Target, a gamma-butyrobetaine hydroxylase-like N-terminal domain-containing protein from unclassified Chloroflexota: MHADRGAGTLEIEWPDGHRTVYDAPTLRWLCPCASCRGEAGMPGWLDSNPTLTPEQTRLVDAVLVGSYALCPTWADGHHTGIYPFERLREACPCPEDVARRAAAAEGGRR
Starting binder, a nanobody, numbered like the target sequentially along the chain shown: EVQLAESGGGLVEPGGSLRLSCAASGRISSNYLLGWGRQAPGKQRELVATIAGNGVANYVDSVKGRFTISRDNAKNTVYLQMNSLKPEDTAVYYCNAERPNYYGGSSMSWGQGTQVTVSS

Co-folded model of the target and the binder:
């Protein structure tokens, strides 16, 4: 697995050769931290569907957390999101993975 | 919740071109992954193209090189330019918008569809 930060993107090459490219805004919207997603029944900041500023969506750095996750740092100073690679693979924006998520959202529709 | 409306479908001969448009209600700039899917009679719906907020596009192999997805965030619009159309491209085409959601079920919006028929 190899992760590489470009201008406004994060690229991940997985062990099976699949390649995921996240744009920075999409990655910010996926932030799993308690402030962004809430906890204990309280809504997170992103639940209100806010308009994000350029600084909130500018990726400044990303560091590994052990061998299982990334921790991005954003230009607004936000750095509390720990993104497991398993989740980054599941959320891939390619058409096949969007189709997989769309089918799951329909919940066995027949 | 965003509502999506497709247009631009029609009847075209093999080898022809069409450009589909999808207008969104509400803002869909950087917080949505946009796409086009299609459903042929008797088949399951498939995604053929996606485009992220910064313009990164992905395609399935069957349309790569023939279809181009694009977005105009100022107009809340996503497009699908379809060239070199084949009879197997015949389907109802749907615009799709996905809001990223780390913890919950997918937040997907689909339009009502526009028919594309490729026939001589």
């Amino acid at each position: 697995m190899h992760a590489d930060r470009g201008a406004g993107t994060l690229e991940i090459e997985w062990p099976d050769g699949h390649r995921t490219v996240y744009d920075a805004p999409t990655l910010r919207w996926l932030c799993p931290c308690a402030s962004c997603r809430g906890e204990a029944g309280m809504p997170g900041w992103l639940d209100s569907n806010p308009t994000l500023t350029p600084e909130q969506t500018r990726l400044v750095d990303a560091v590994l957390v052990g061998s299982y996750a990334l921790c991005p740092t954003w230009a607004d100073g936000h750095h509390t999101g720990i993104y497991p690679f398993e989740r980054l693979r599941e959320a891939c924006p390619c058409p096949e993975d969007v189709a997989r998520r769309a089918a799951a959202a329909e919940g066995g529709r027949r | 919740e965003v509502q999506l409306a497709e247009s631009g479908g029609g009847l075209v001969e093999p080898g022809g071109s069409l450009r589909l448009s999808c207008a969104a209600s509400g803002r869909i700039s950087s917080n949505y992954l946009l796409g086009w899917g299609r459903q042929a009679p008797g088949k399951q719906r498939e995604l053929v193209a996606t485009i992220a907020g910064n313009g990164v596009a992905n395609y399935v192999d069957s349309v790569k090189g023939r279809f181009t997805i694009s977005r105009d965030n100022a107009k809340n619009t996503v497009y699908l330019q379809m060239n070199s159309l084949k009879p197997e491209d015949t389907a109802v085409y749907y615009c799709n918008a996905e809001r990223p959601n780390y913890y919950g079920g997918s937040s997907m919006s689909w339009g009502q569809g526009t028919q594309v028929t490729v026939s001589s």

Nothing here was measured in a laboratory: the structures are computed, and so is each verdict, which rests on how a structure prediction model rates the interface.

## Step 1: P100→A

The mutation P100→A, in CDR3, is flagged up for predicted affinity, and it enters the running best. The binder's P100 packs on the target's W29 and L30; the smaller A100 keeps only W29. Nearby, the binder's S30 gains a hydrogen bond to W29, while its Y102 no longer packs on the target's P32. The modelled contacts do not clearly explain the gain. They show only that proline's extra bulk is not needed here.

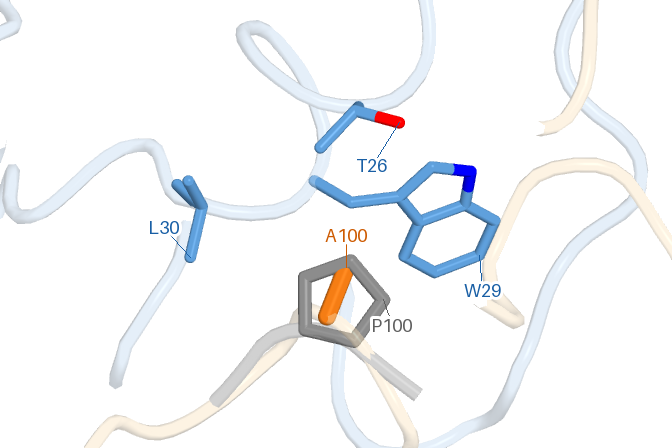
P100→A beside the target's T26, W29 and L30, with the old side chain in gray, the new one in orange and the target's residues in blue. Only one of the repeated predictions is pictured each time, with dashes for its possible hydrogen bonds; the description keeps to bonds found in a majority of the models.

## Step 2: Y103→M

For Y103→M, also in CDR3, the predicted binding outlook is neutral, so the running best stays as it was. Y103 packs on the target's L30, R87 and A91, and its side chain hydrogen-bonds to the backbone of R87. M103 holds no steady contact with the target. Since losing all of this changes so little, the tyrosine's contacts probably contribute little to the predicted binding.

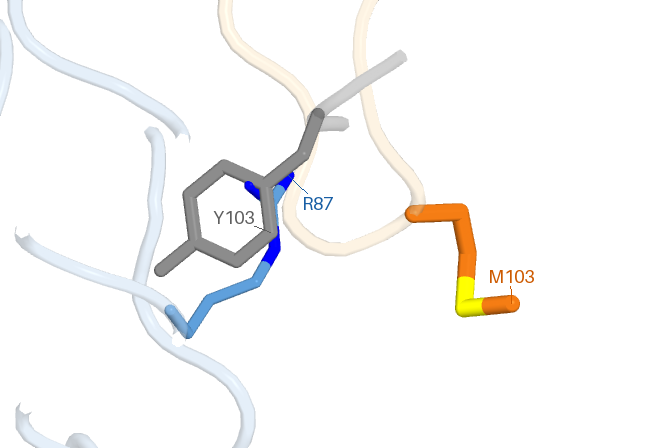
Y103→M near the target's R87, with the old binder laid onto the new pose.

## Step 3: N96→P and A100→F

Two CDR3 mutations, N96→P and A100→F, arrive together, and the best reading is a probable loss in predicted affinity; neither is kept. N96 only grazes the target's V98, and P96 makes no steady contact. F100 reaches more of the target than A100 does, packing on T26, W29 and L30 rather than W29 alone. Elsewhere, the binder's R99 gains packing on N49 and its Y102 on P32 and R87, but E98 and M108 both lose their packing on the target's R101. Added aromatic surface evidently does not guarantee a better prediction, though the pair leaves open which mutation does the harm.

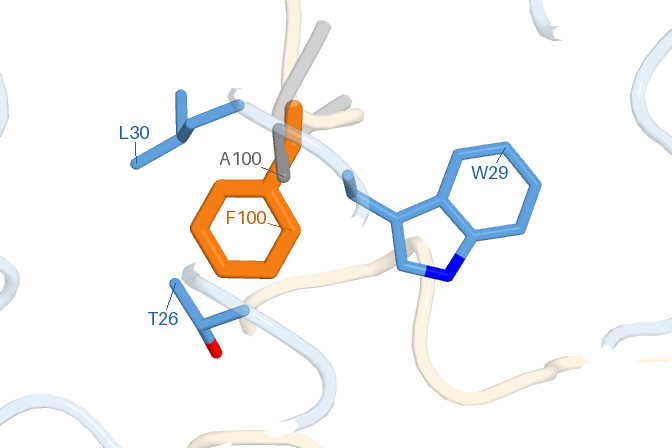
A100→F beside the target's T26, W29 and L30.

## Step 4: A52→R

Judged against the running best, A52→R in CDR2 is predicted to bind far less well, and it is dropped. A52 packs on the target's D23. R52 seems to improve on that, with a salt bridge to D23, a hydrogen bond to the backbone of V21 and packing on P93. Yet the binder's G53 and N54 lose their backbone hydrogen bonds to D23, and S30 loses its packing on P25. A likely reason is size: the long arginine gains its own contacts at the expense of its neighbours'.

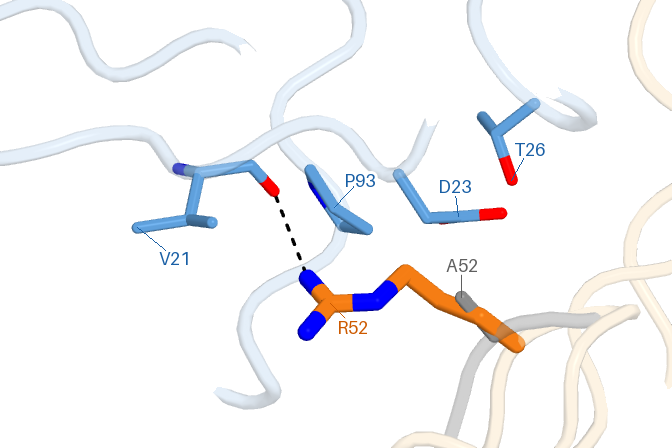
A52→R among the target's V21, D23, T26 and P93.

## Step 5: N31→Y and Y103→F

The pair N31→Y, in CDR1, and Y103→F, in CDR3, is flagged down for predicted affinity, and the running best is unchanged. N31 packs on the target's W29 and hydrogen-bonds to N49; Y31 keeps the packing but loses the bond. F103 lacks tyrosine's hydroxyl and loses the hydrogen bond to the backbone of R87, though it packs on P32 and R87. The binder's S30 also lets go of P25 and W29. Because Y103→M gave up the same bond at no predicted cost, suspicion leans towards N31→Y, but the pair does not prove it.

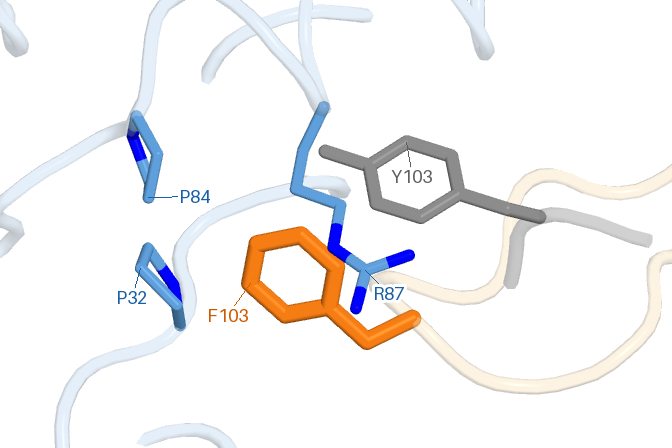
Y103→F near the target's P32, P84 and R87, with the old binder laid onto the new pose.

## Step 6: N31→S and A52→G

With N31→S in CDR1 and A52→G in CDR2, the predicted binding outlook is positive, and both mutations join the running best. S31 does what N31 did, packing on the target's W29 and hydrogen-bonding to N49, with a smaller polar side chain. G52 gives up the packing on D23 and makes only slight contact with D23 and T26. In CDR3, the binder's R99 gains a hydrogen bond to the backbone of L46 and packing on N49, while E98 loses its packing on R101. The new R99 contacts may help, but the two mutations cannot be credited separately.

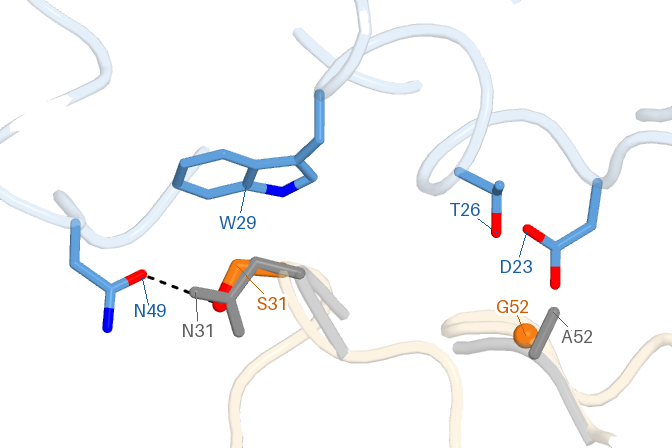
N31→S and A52→G beside the target's D23, T26, W29 and N49.

## Step 7: G52→K and Y102→R

G52→K, in CDR2, and Y102→R, in CDR3, come as a pair, and the reading is a probable large loss in predicted affinity; both are discarded. G52 had touched D23 and T26 lightly, and Y102 had packed on the target's R37. Neither K52 nor R102 settles into a position the model trusts. Placing an arginine where an aromatic ring met R37 brings like charges together, which may contribute, but the pair does not show how the damage divides.

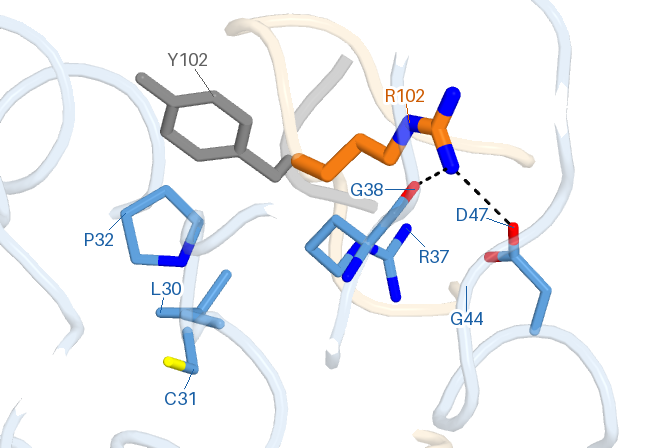
Y102→R near the target's L30, C31, P32, R37, G38, G44 and D47.

## Step 8: T50→K and Y103→D

Judged against the running best, T50→K in CDR2 together with Y103→D in CDR3 is predicted to weaken binding, so neither is carried forward. T50 hydrogen-bonds to the backbone of the target's P93 and packs on P95 and V98; K50 keeps the packing but not the bond. Y103 had hydrogen-bonded to the backbone of G38, whereas D103 only brushes R87. The binder's R27, S30 and S31 each lose a hydrogen bond, while R99 gains one to N49. The lost bond at position 50 is a plausible cause, but not an isolated one.

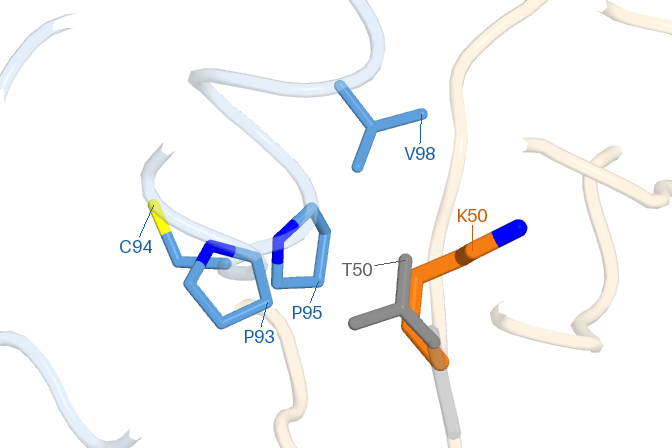
T50→K among the target's P93, C94, P95 and V98.

## Step 9: T50→G

T50→G is flagged down for predicted affinity, and the running best keeps its threonine. This mutation tests position 50 alone. Glycine has no side chain to bond to the backbone of P93 or to pack on V98, and only a faint contact with P95 remains. The binder's R99 also loses its contacts with L46 and N49, although L33 gains packing on T26. The simplest inference is that the threonine side chain itself matters.

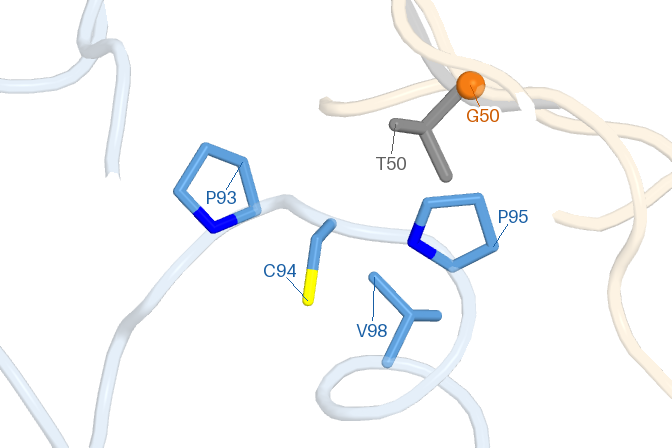
T50→G among the target's P93, C94, P95 and V98.

## Step 10: Y102→I

For Y102→I in CDR3, the predicted binding outlook is neutral, and the running best stands. Y102 packs on the target's R37; I102 turns to L30, P32, Y83 and R87. A greasy side chain suits the nonpolar part of this surface, which may be why the aromatic ring can be spared. Even so, the longer set of contacts brings no predicted gain.

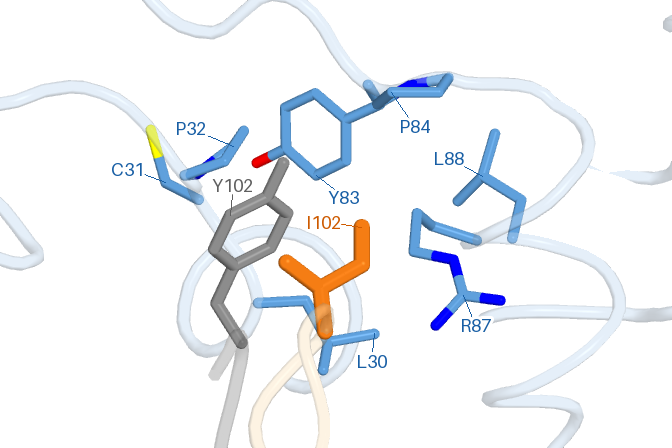
Y102→I near the target's L30, C31, P32, Y83, P84, R87 and L88.

## Step 11: G52→D and Y103→K

The pair G52→D, in CDR2, and Y103→K, in CDR3, reads as a probable large loss in predicted affinity, and it is rejected. D52 puts a negative charge close to the target's D23, which is also negative. K103 gives up the hydrogen bond to the backbone of G38 and packs on the positively charged R37. The binder's G53 and N54 lose their backbone hydrogen bonds to D23, and S30 loses P25. Repulsion between the two aspartates is a likely contributor, though K103 may share the blame.

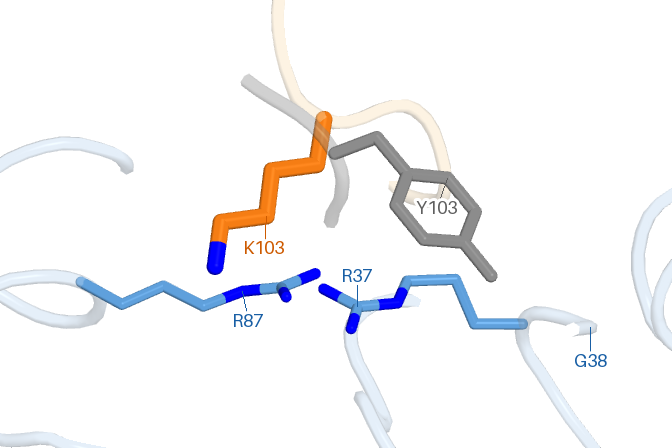
Y103→K near the target's R37, G38 and R87.

## Step 12: G53→K

Judged against the running best, G53→K in CDR2 is predicted to diminish binding, and glycine stays. K53 keeps the backbone hydrogen bond to the target's D23 and adds packing on P25, and the binder's V56 gains packing on V21. The only contact lost is S30's packing on P25. These contacts do not explain the predicted loss.

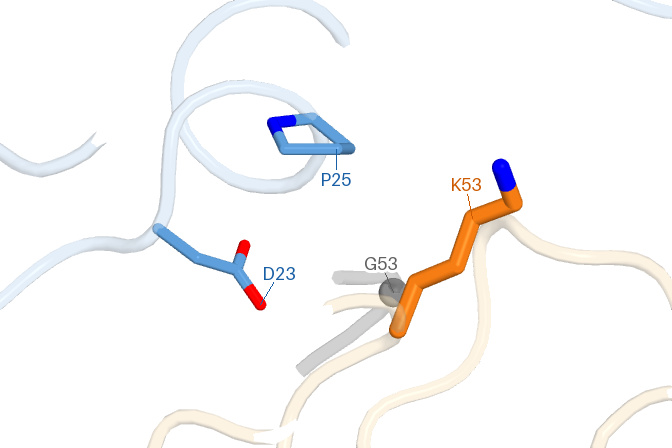
G53→K beside the target's D23 and P25.

## Step 13: S29→E

S29→E, in CDR1, is flagged flat for predicted affinity, so the running best does not change. S29 only skims the target's W29 and N49. E29 packs on T51 and hydrogen-bonds to the backbone of L52. Around it, the binder's R99 gains a hydrogen bond to N49 and G55 a backbone one to D23, while S30 and S31 lose theirs to W29 and N49. Gains and losses seem roughly to cancel.

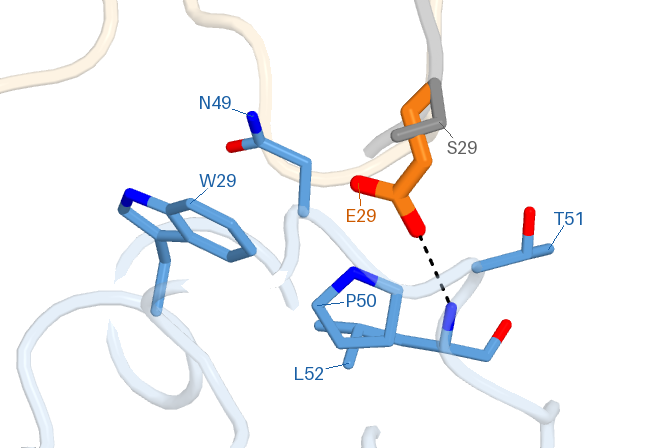
S29→E near the target's W29, N49, P50, T51 and L52.

## Step 14: S30→A

The predicted binding outlook for S30→A, in CDR1, is neutral, and the serine is retained. S30 packs on the target's P25 and hydrogen-bonds to W29. A30 has no hydroxyl and keeps only the packing. The bond to W29, which first appeared alongside P100→A, therefore seems to be worth little here.

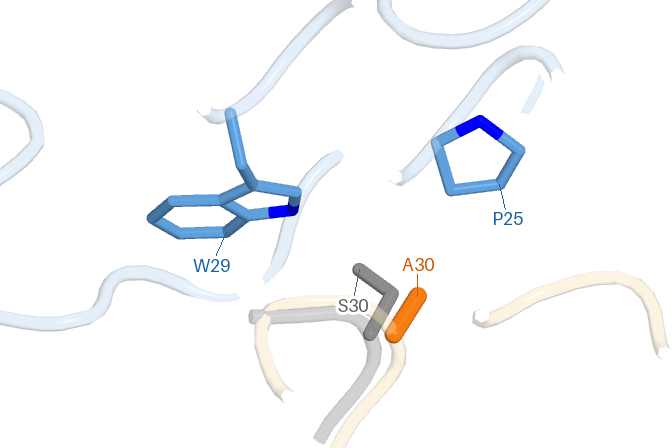
S30→A beside the target's P25 and W29.

## Step 15: T50→Y

T50→Y probably brings a large loss in predicted affinity, and it is not adopted. Y50 loses both the hydrogen bond to the backbone of the target's P93 and the packing on P95, keeping only V98. Tyrosine can form hydrogen bonds and pack, so the likelier problem is its size.

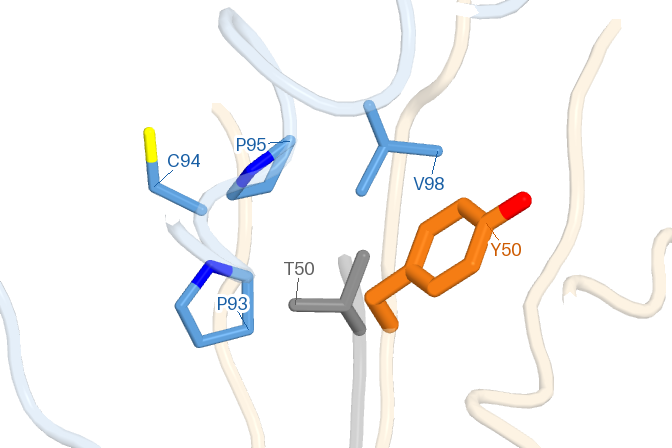
T50→Y among the target's P93, C94, P95 and V98.

## Step 16: R27→V

Judged against the running best, R27→V in CDR1 is predicted to leave binding unchanged, and arginine remains. R27 packs on the target's N49 and hydrogen-bonds to its backbone; V27 makes no steady contact. The binder's S31 and R99 each lose a hydrogen bond as well, while G55 gains a backbone one to D23. The arginine's contacts at this edge appear dispensable.

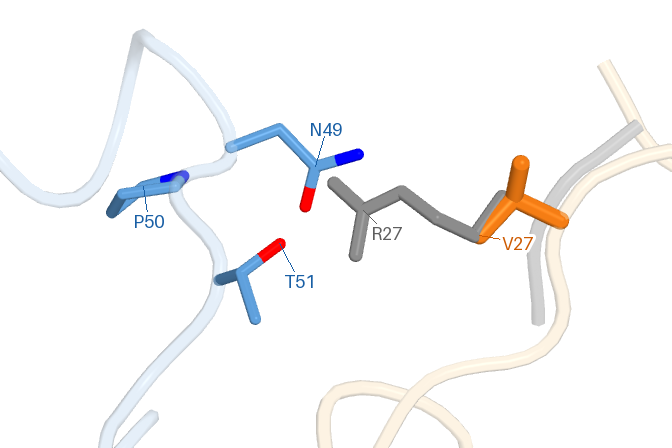
R27→V near the target's N49, P50 and T51.

## Step 17: N54→G

N54→G, in CDR2, is flagged up for predicted affinity, and it becomes part of the running best. N54 packs on the target's D23 and P25 and hydrogen-bonds to D23 through its backbone. G54 loses the packing but keeps that bond. The binder's G55 gains a backbone hydrogen bond to D23, G53 exchanges its own to D23 for one to T26, and L33 adds packing on V98. The inference is that the backbone does the useful work here and the asparagine side chain is not needed.

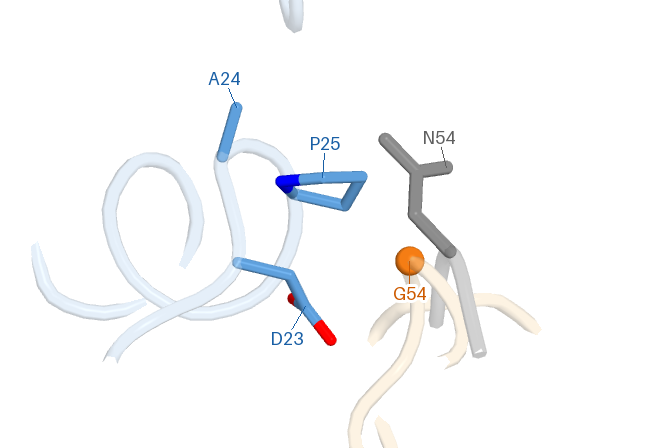
N54→G beside the target's D23, A24 and P25.

## Step 18: L33→I and Y102→P

For L33→I, in CDR1, with Y102→P, in CDR3, the predicted binding outlook is neutral, and the running best is kept. L33 packs on the target's P93 and V98; I33 packs on T26 and P93. P102 holds L30, P32 and R37, gains C31 and loses R87. Both replacements are nonpolar, like much of the surface they meet, which may be why the pair is tolerated.

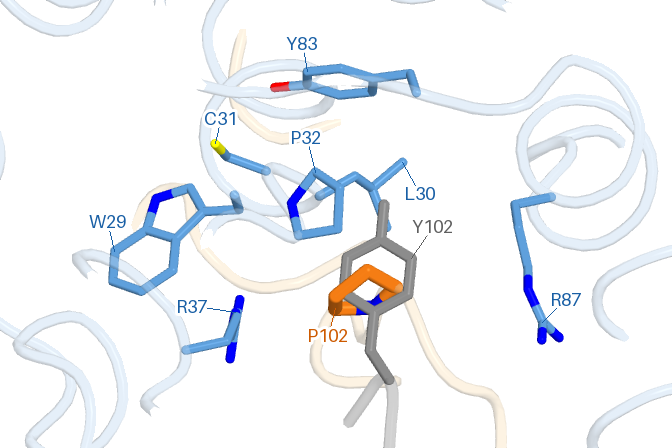
Y102→P near the target's W29, L30, C31, P32, R37, Y83 and R87.

## The best design

The overall best is the design reached with N54→G, which also carries P100→A, N31→S and A52→G. It is predicted to bind far better than the starting nanobody.

Best design: EVQLAESGGGLVEPGGSLRLSCAASGRISSSYLLGWGRQAPGKQRELVATIGGGGVANYVDSVKGRFTISRDNAKNTVYLQMNSLKPEDTAVYYCNAERANYYGGSSMSWGQGTQVTVSS

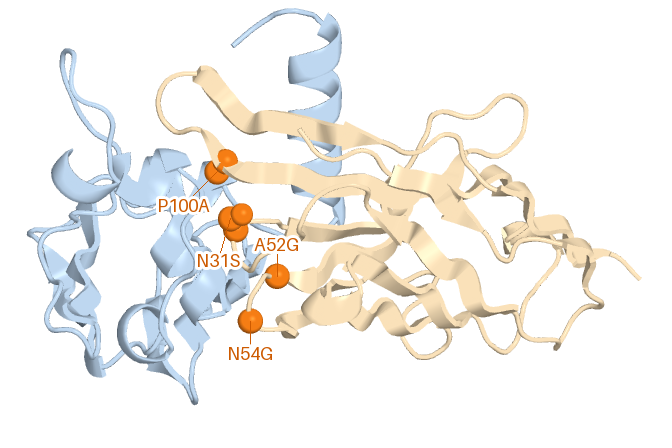
The whole complex, with the target in pale blue, the binder in pale orange and the side chains that differ from the start as orange spheres.

## What this target wants from a binder

The clearest demand is at position 50, where the predictions favor threonine: small, able to hydrogen-bond to the backbone of the target's P93, and able to pack on P95 and V98. Glycine and tyrosine both fare worse there, as does lysine within a pair.

Around the target's D23, the predictions favor a slim CDR2 that bonds through its backbone. Glycine helps at 54 and beats lysine at 53. At 52, arginine is strongly disfavored, lysine and aspartate appear only in pairs that do badly, and glycine arrives in a pair that does well. Even a charge opposite to D23's is no safe bet.

Facing W29 and N49, a small polar residue at 31 looks suitable, and tyrosine doubtful, though both were tried only in pairs. At 100, alanine is favored over proline, and phenylalanine is suspect. Position 102 accepts tyrosine or isoleucine, and apparently proline; arginine is best avoided near R37. Position 103 tolerates methionine, while its charged replacements appear only in losing pairs. Positions 27, 29 and 30 look forgiving.

Some contacts were never tested by mutation but persist in the best design: L47 and V60 packing on the target's nonpolar P95 patch, and E98 in a salt bridge with R101. Keeping them nonpolar and negative, respectively, is the cautious choice.